# Mutations in a minibinder against a nuclear transport factor 2 family protein

The target was a nuclear transport factor 2 family protein from Bacteroidota. Its binding site lay mainly on β-strands, where a hydrophobic patch was bordered by charged and polar side chains.

Target sequence: MKHFIQQVFKEVLENPVFDELLIEKYFSKDYIQLVDHNQLNYEEFVLHIKKLKEKVAEQKMEIISHAENGNVIFTNHIAKSTLKNGNKVLHKVLAEFTIQDDKIIRCDELTLLVEGNHTEKNLGSEI

Starting binder sequence: VLKRYSRDEILRIAEDMYRDFAEEARRLGQDSPEDQEKLARRVARFLQLALAGGRLYPKGYRRRQ

In silico complex, binder last:
């Protein structure tokens, strides 16, 4: 299950090219993302990733630790971004992913903007 | 061979996770009572999953002192 999440990070998030087919490959059309008390559906998430690729030159994801039980994986990870304007952004993330039928159907995140411009605080895993 | 973590080991991992995140939040001035509650709920969810027979895989950057 960790390898699945690492592959998703690599192909969807670390990939500089927006490709909706890769999102469809790994995320259920019933996908719900919870960030704090805010919620995104699948189409809102796809739009978020598209906007992210328009602003970010390079993104690296690093899993610090994780836990899994059944179809759920919890990750403690860091998202490091270099924006096209040269600015650097770092988020710490505690995320819970629910996997169903080999796709992510739910993600529930808490994020912390550790480094970067406050006007760019929503670039990582928040809208 | 995968290692099963004892209850005490799971609790320590969760405490370290909370402390690491909370220390950064405090340094950044993002540790209001509401922020602290959100962090506690997230770590409690981790504990629920791990204590229900989950597997833990510590990895990556080593902890500071």
């Amino acid at each position: 299950m960790k390898h699945f999440i690492q592959q998703v990070f690599k192909e969807v998030l670390e990939n500089p090219v927006f490709d909706e087919l890769l999102i469809e490959k790994y995320f259920s059309k019933d996908y719900i993302q919870l960030v704090d008390h805010n919620q995104l559906n699948y189409e809102e998430f796809v739009l978020h990733i598209k906007k992210l690729k328009e602003k970010v030159a390079e993104q690296k994801m690093e899993i610090i630790s994780h836990a899994e039980n059944g179809n759920v994986i919890f990750t403690n990870h860091i998202a490091k971004s270099t924006l096209k304007n040269g600015n650097k952004v770092l988020h710490k993330v505690l995320a819970e992913f629910t996997i169903q039928d080999d796709k992510i159907i739910r993600c529930d995140e808490l994020t912390l903007l550790v480094e970067g411009n406050h006007t760019e605080k929503n670039l990582g895993s928040e809208i | 061979v995968l290692k099963r973590y004892s209850r005490d080991e799971i609790l320590r991992i969760a405490e370290d996770m909370y402390r690491d995140f909370a220390e950064e939040a405090r340094r950044l001035g993002q540790d209001s009572p509401e922020d602290q509650e959100k962090l506690a709920r997230r770590v409690a969810r981790f504990l629920q999953l791990a204590l229900a027979g989950g597997r833990l895989y510590p990895k990556g950057y080593r902890r500071r002192q």

The 65-residue binder laid two helices across the patch, which included target Phe74, Leu94, Leu110 and Leu112. The loop after the second helix made backbone hydrogen bonds to the target strand around His66. All structures and binding effects described here were computed, not measured. Each variant was made from, and compared with, the best design at that point, called the parent sequence.

## G53T

When G53T was modeled, the complex with the target was stabilized. Binder Gly53, at the end of the second helix, had only grazed target Asn69, whereas threonine packed against it. Backbone hydrogen bonds from binder Leu49 and Ala52 to target Asn69, and from binder Arg55 to target Glu68, were lost. The added packing, or a less flexible backbone, may have outweighed those losses. G53T was carried forward.

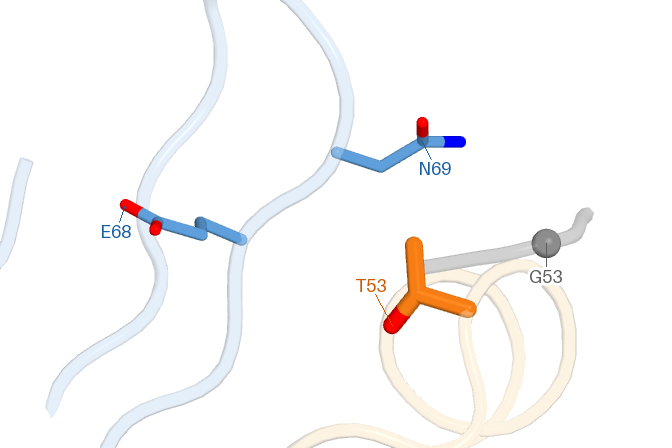
G53T beside target Glu68 and Asn69, with the old side chain in gray, the new one in orange and target residues in blue. These views use one predicted model apiece and draw its polar contacts as dashes; some don't hold up in repeat predictions, and the text doesn't count them.

## E24I

For E24I, the model expected binding to hold. In the binder's first helix, isoleucine kept the glutamate's contacts with target Lys92 and Val114 and also reached target Leu112. Binder Ala25 lost its hold on that leucine, so packing may simply have been redistributed. The mutation was not kept.

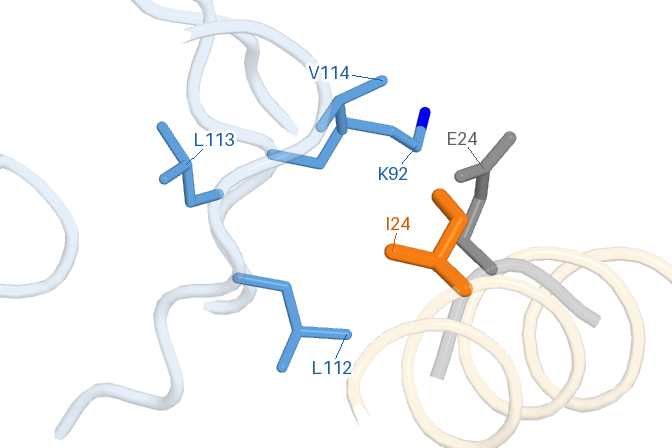
E24I with target Lys92, Leu112 and Val114.

## F21W

In the F21W mutant, predicted binding was preserved. Binder Phe21, in the first helix, rested on target Lys92, Val93, Leu94, Leu110 and Leu112. Tryptophan retained all of these and added target Thr111. The patch apparently had room for a larger ring without rewarding it, and phenylalanine stayed.

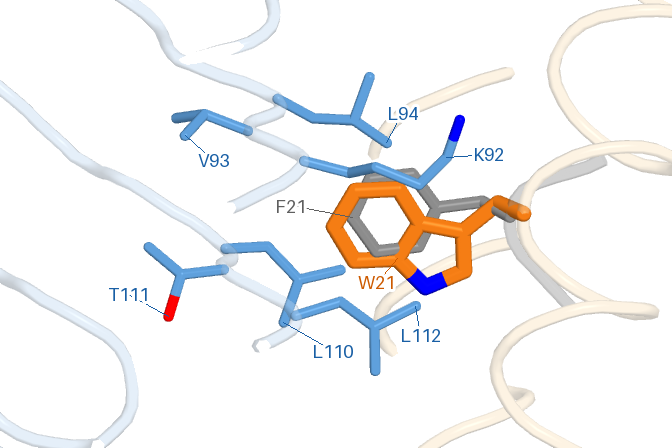
F21W with target Lys92, Leu94, Leu110, Thr111 and Leu112.

## F21H

Modeling F21H gave a destabilized complex. Histidine formed a hydrogen bond to target Asn76 and still met target Lys92 and Leu94, but gave up target Val93, Leu110 and Leu112. Together with the tryptophan result, this suggested that the patch needed a large hydrophobic surface, which a smaller, polar ring could not supply. The variant was set aside.

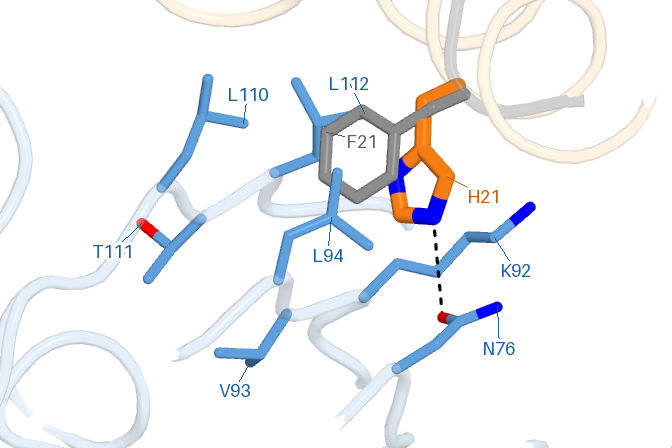
F21H with target Asn76, Lys92, Leu94, Leu110 and Leu112.

## R42L

For R42L, binding was expected to rise greatly. Binder Arg42, in the second helix, had formed a salt bridge with target Asp108 while lying against target Phe74, Leu94 and Leu110. Leucine lost the bridge, kept the packing and also touched target Glu109. Elsewhere, binder Leu28 reached target Leu113, and binder Gln30 and Lys38 gained hydrogen bonds to the target backbone at Thr111 and Asp36, respectively.

Holding a charge among hydrophobic side chains had probably cost more than the salt bridge returned. R42L joined G53T in the parent sequence.

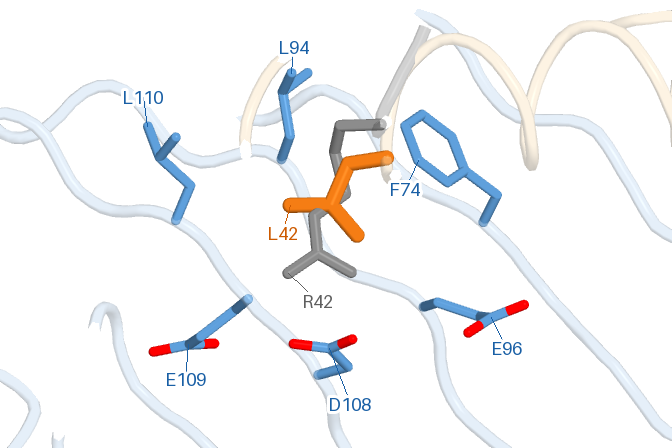
R42L with target Phe74, Leu94, Asp108, Glu109 and Leu110.

## L56V

The L56V mutant preserved computed binding. Binder Leu56, in the loop after the second helix, only brushed target His66 and Ala67, and valine sat just as loosely by target Ser65 and His66. Farther away, the salt bridge to target Lys92 passed from binder Asp20 to Glu24, binder Gln30 gained contacts and binder Phe21 lost some. Leucine was retained.

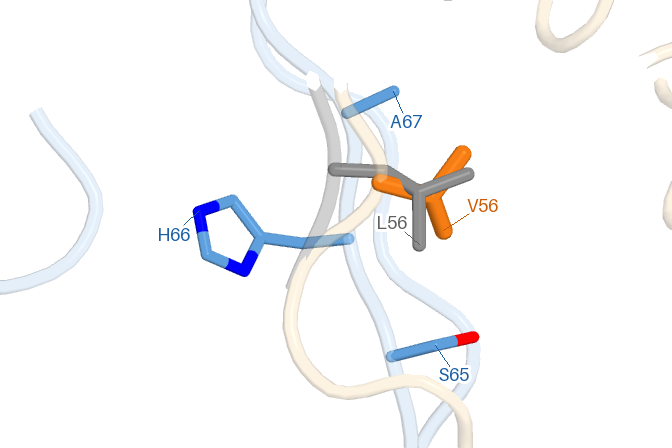
L56V with target Ser65, His66 and Ala67.

## K38R

When K38R was modeled, the complex was destabilized. Binder Lys38, in the second helix, had made a salt bridge with target Asp108 and hydrogen bonds to the backbone of target Asp36 and Glu109. Arginine merely leaned on target Leu110, and binder Gln30 lost its bond to target Thr111. Despite its equal charge, the broad guanidinium group apparently fitted poorly where lysine's compact amine had sat. Lysine stayed.

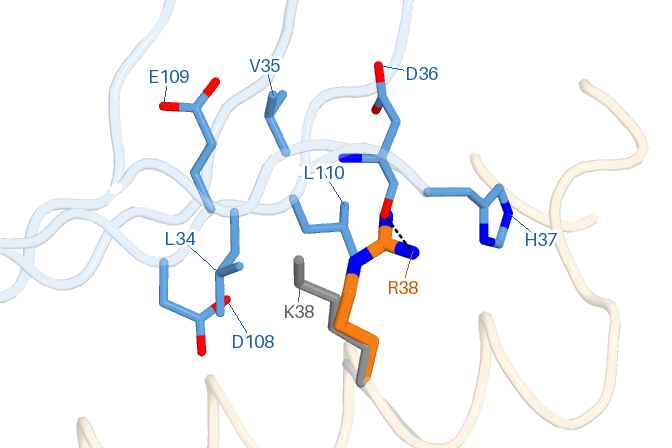
K38R with target Asp36, Asp108, Glu109 and Leu110.

## L28Y

For L28Y, the model expected binding to stay about level. Late in the binder's first helix, tyrosine exchanged leucine's packing against target Leu112 and Leu113 for contact with target Val114 and a hydrogen bond to its backbone. Binder Glu24 and Arg27 lost their own contacts with that valine. The trade appeared even, and it was not adopted.

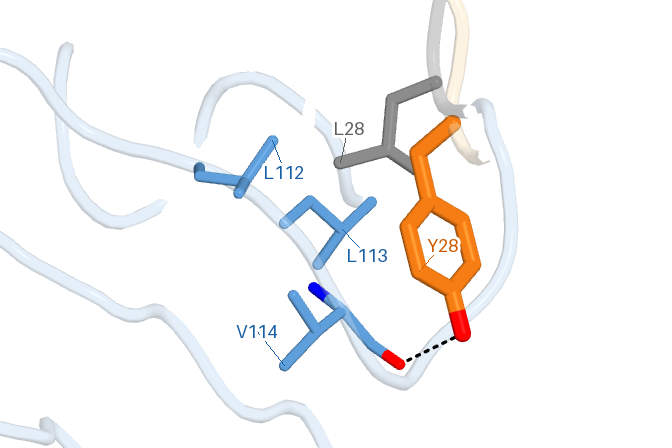
L28Y with target Leu112, Leu113 and Val114.

## T53K

In the T53K mutant, predicted binding was diminished. Lysine, like the original glycine, scarcely met target Asn69, against which threonine had packed. The distant contact shifts matched those in the neutral L56V variant, so the local loss was the likelier cause. Threonine remained in the parent sequence.

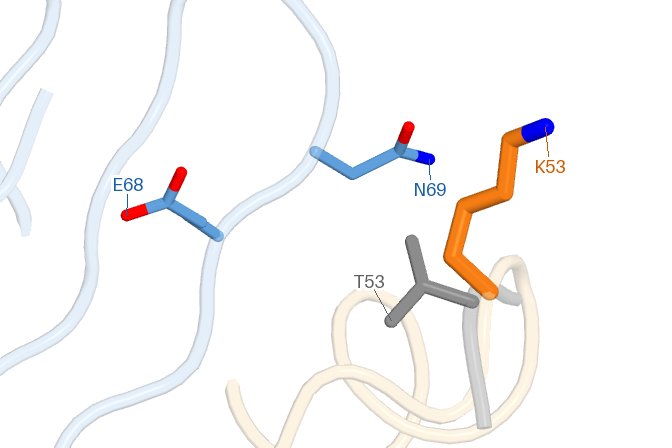
T53K with target Glu68 and Asn69.

## R63V

With R63V modeled, the stability of the complex was essentially unaffected. Binder Arg63, near the C-terminus, had no lasting target contact. Valine lay against target Gln6, Phe9, Lys10, Glu14, Met61 and Ile63, with a backbone hydrogen bond to that methionine. Meanwhile, binder Phe21 lost target Asn76 and Val93, and binder Arg27 lost its bond to target Val114. The contacts did not clearly explain why so much new packing brought no benefit. The mutation was not kept.

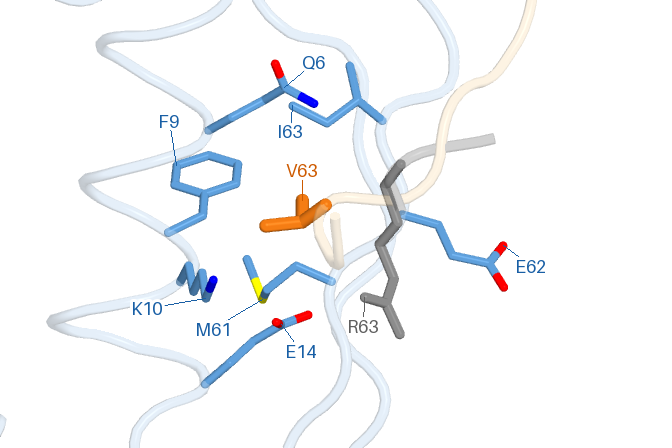
R63V with target Gln6, Phe9, Lys10, Glu14, Met61 and Ile63.

## P58V

For P58V, the model expected binding to rise. Binder Pro58, in the loop, had only skimmed target Ile64 and Ser65, while valine settled against the serine. Binder Leu28 lost contact with target Leu112. Valine favors an extended backbone, which may have suited a position whose neighbors, binder Tyr57 and Lys59, paired with the target strand. P58V was carried forward with G53T and R42L.

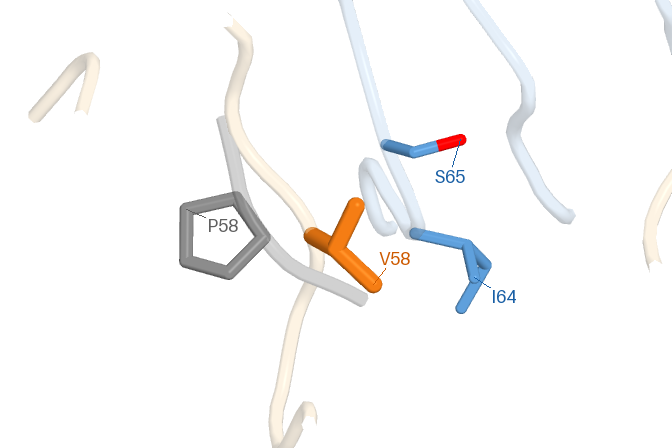
P58V with target Ile64 and Ser65.

## L2T

The L2T mutant retained its predicted binding. Binder Leu2, in the N-terminal loop, had rested on target His66 and Glu68, and threonine kept only a faint touch on the histidine. Binder Leu28 regained target Leu112. The terminal packing was probably either minor or compensated, and the parent sequence stood.

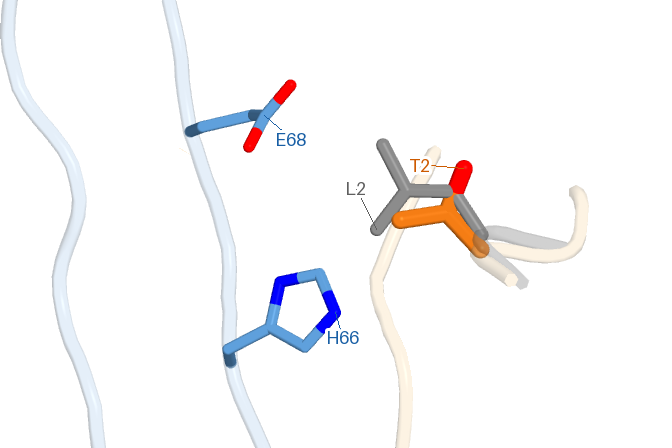
L2T with target His66 and Glu68.

## K59Q

When K59Q was modeled, the complex was about as stable as before. The salt bridge from binder Lys59, in the loop, to target Glu62 became a hydrogen bond, while the packing and backbone hydrogen bond with target Ile64 persisted. The charge seemed dispensable, but with no gain the mutation was left out.

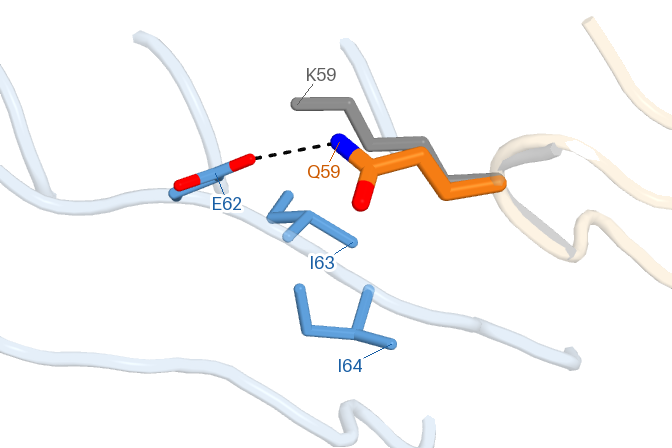
K59Q with target Glu62, Ile63 and Ile64.

## K59T

For K59T, binding was expected to hold. Threonine lost target Glu62 altogether but kept the packing and backbone bond with target Ile64. Lysine, glutamine and threonine all shared those contacts, which suggested that strand pairing mattered more here than the side chain's tip. The parent sequence was unchanged.

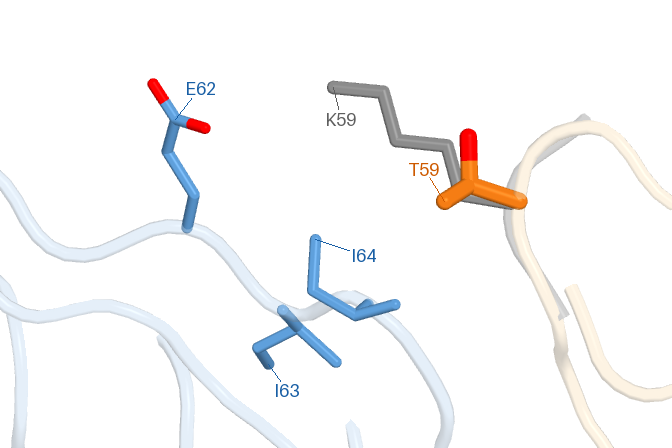
K59T with target Glu62, Ile63 and Ile64.

## A52I

In the A52I mutant, computed binding was preserved. Binder Ala52, late in the second helix, hardly reached target Asn69, and the bulkier isoleucine did no more. Contacts gained elsewhere, including those of binder Glu24 and Leu28 with target Leu112, brought no clear advantage. Alanine stayed.

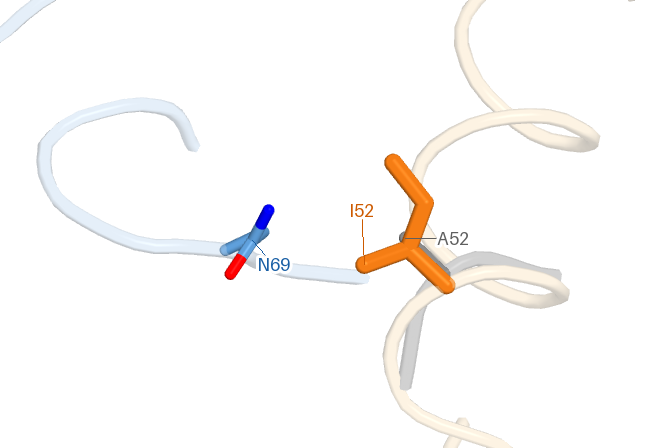
A52I with target Asn69.

## L2F

Modeling L2F left the stability of the complex about the same. Phenylalanine lay on target His66 and Glu68 as leucine had, while binder Leu28 and Leu56 picked up target Leu112 and Ala67, respectively. With both a small polar residue and an aromatic one tolerated, this position seemed to matter little. The mutation was not adopted.

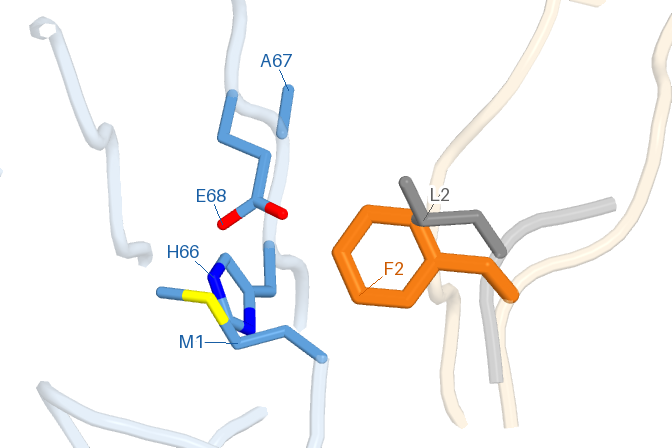
L2F with target Met1, His66, Ala67 and Glu68.

## The resulting design

The best design carried G53T, R42L and P58V. It was predicted to bind far better than the starting binder, and its interface was modeled with confidence.

Final binder sequence: VLKRYSRDEILRIAEDMYRDFAEEARRLGQDSPEDQEKLARLVARFLQLALATGRLYVKGYRRRQ

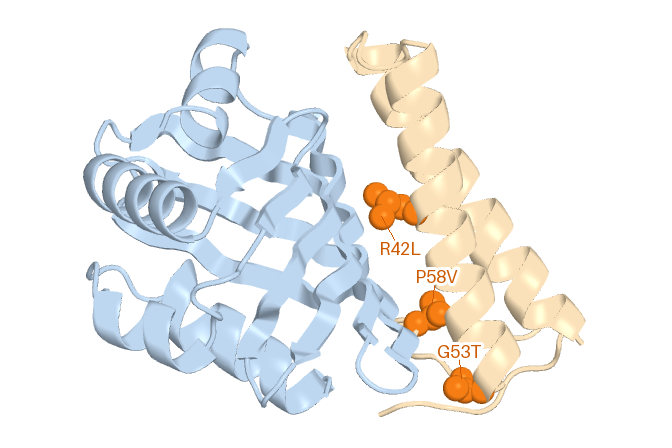
The whole final complex, with the target in pale blue, the binder in pale orange and the side chains changed by G53T, R42L and P58V as orange spheres.

## What this target wanted from a binder

The predictions favored hydrophobic side chains over target Phe74, Leu94, Leu110 and Leu112: leucine at binder position 42 and a large aromatic residue, phenylalanine or tryptophan, at 21. Beside that patch, they favored lysine at binder position 38 to engage target Asp108 and the nearby backbone. Toward target Asn69 and Ser65, they favored compact β-branched residues, threonine at binder position 53 and valine at 58, with the adjoining loop paired to the target strand.

Binder positions 2, 24, 28, 52, 56, 59 and 63 tolerated the substitutions tried, and extra contacts alone did not ensure stronger predicted binding. The binder residues to avoid, according to the predictions, were arginine at 42 or 38, histidine at 21, glycine or lysine at 53, and proline at 58.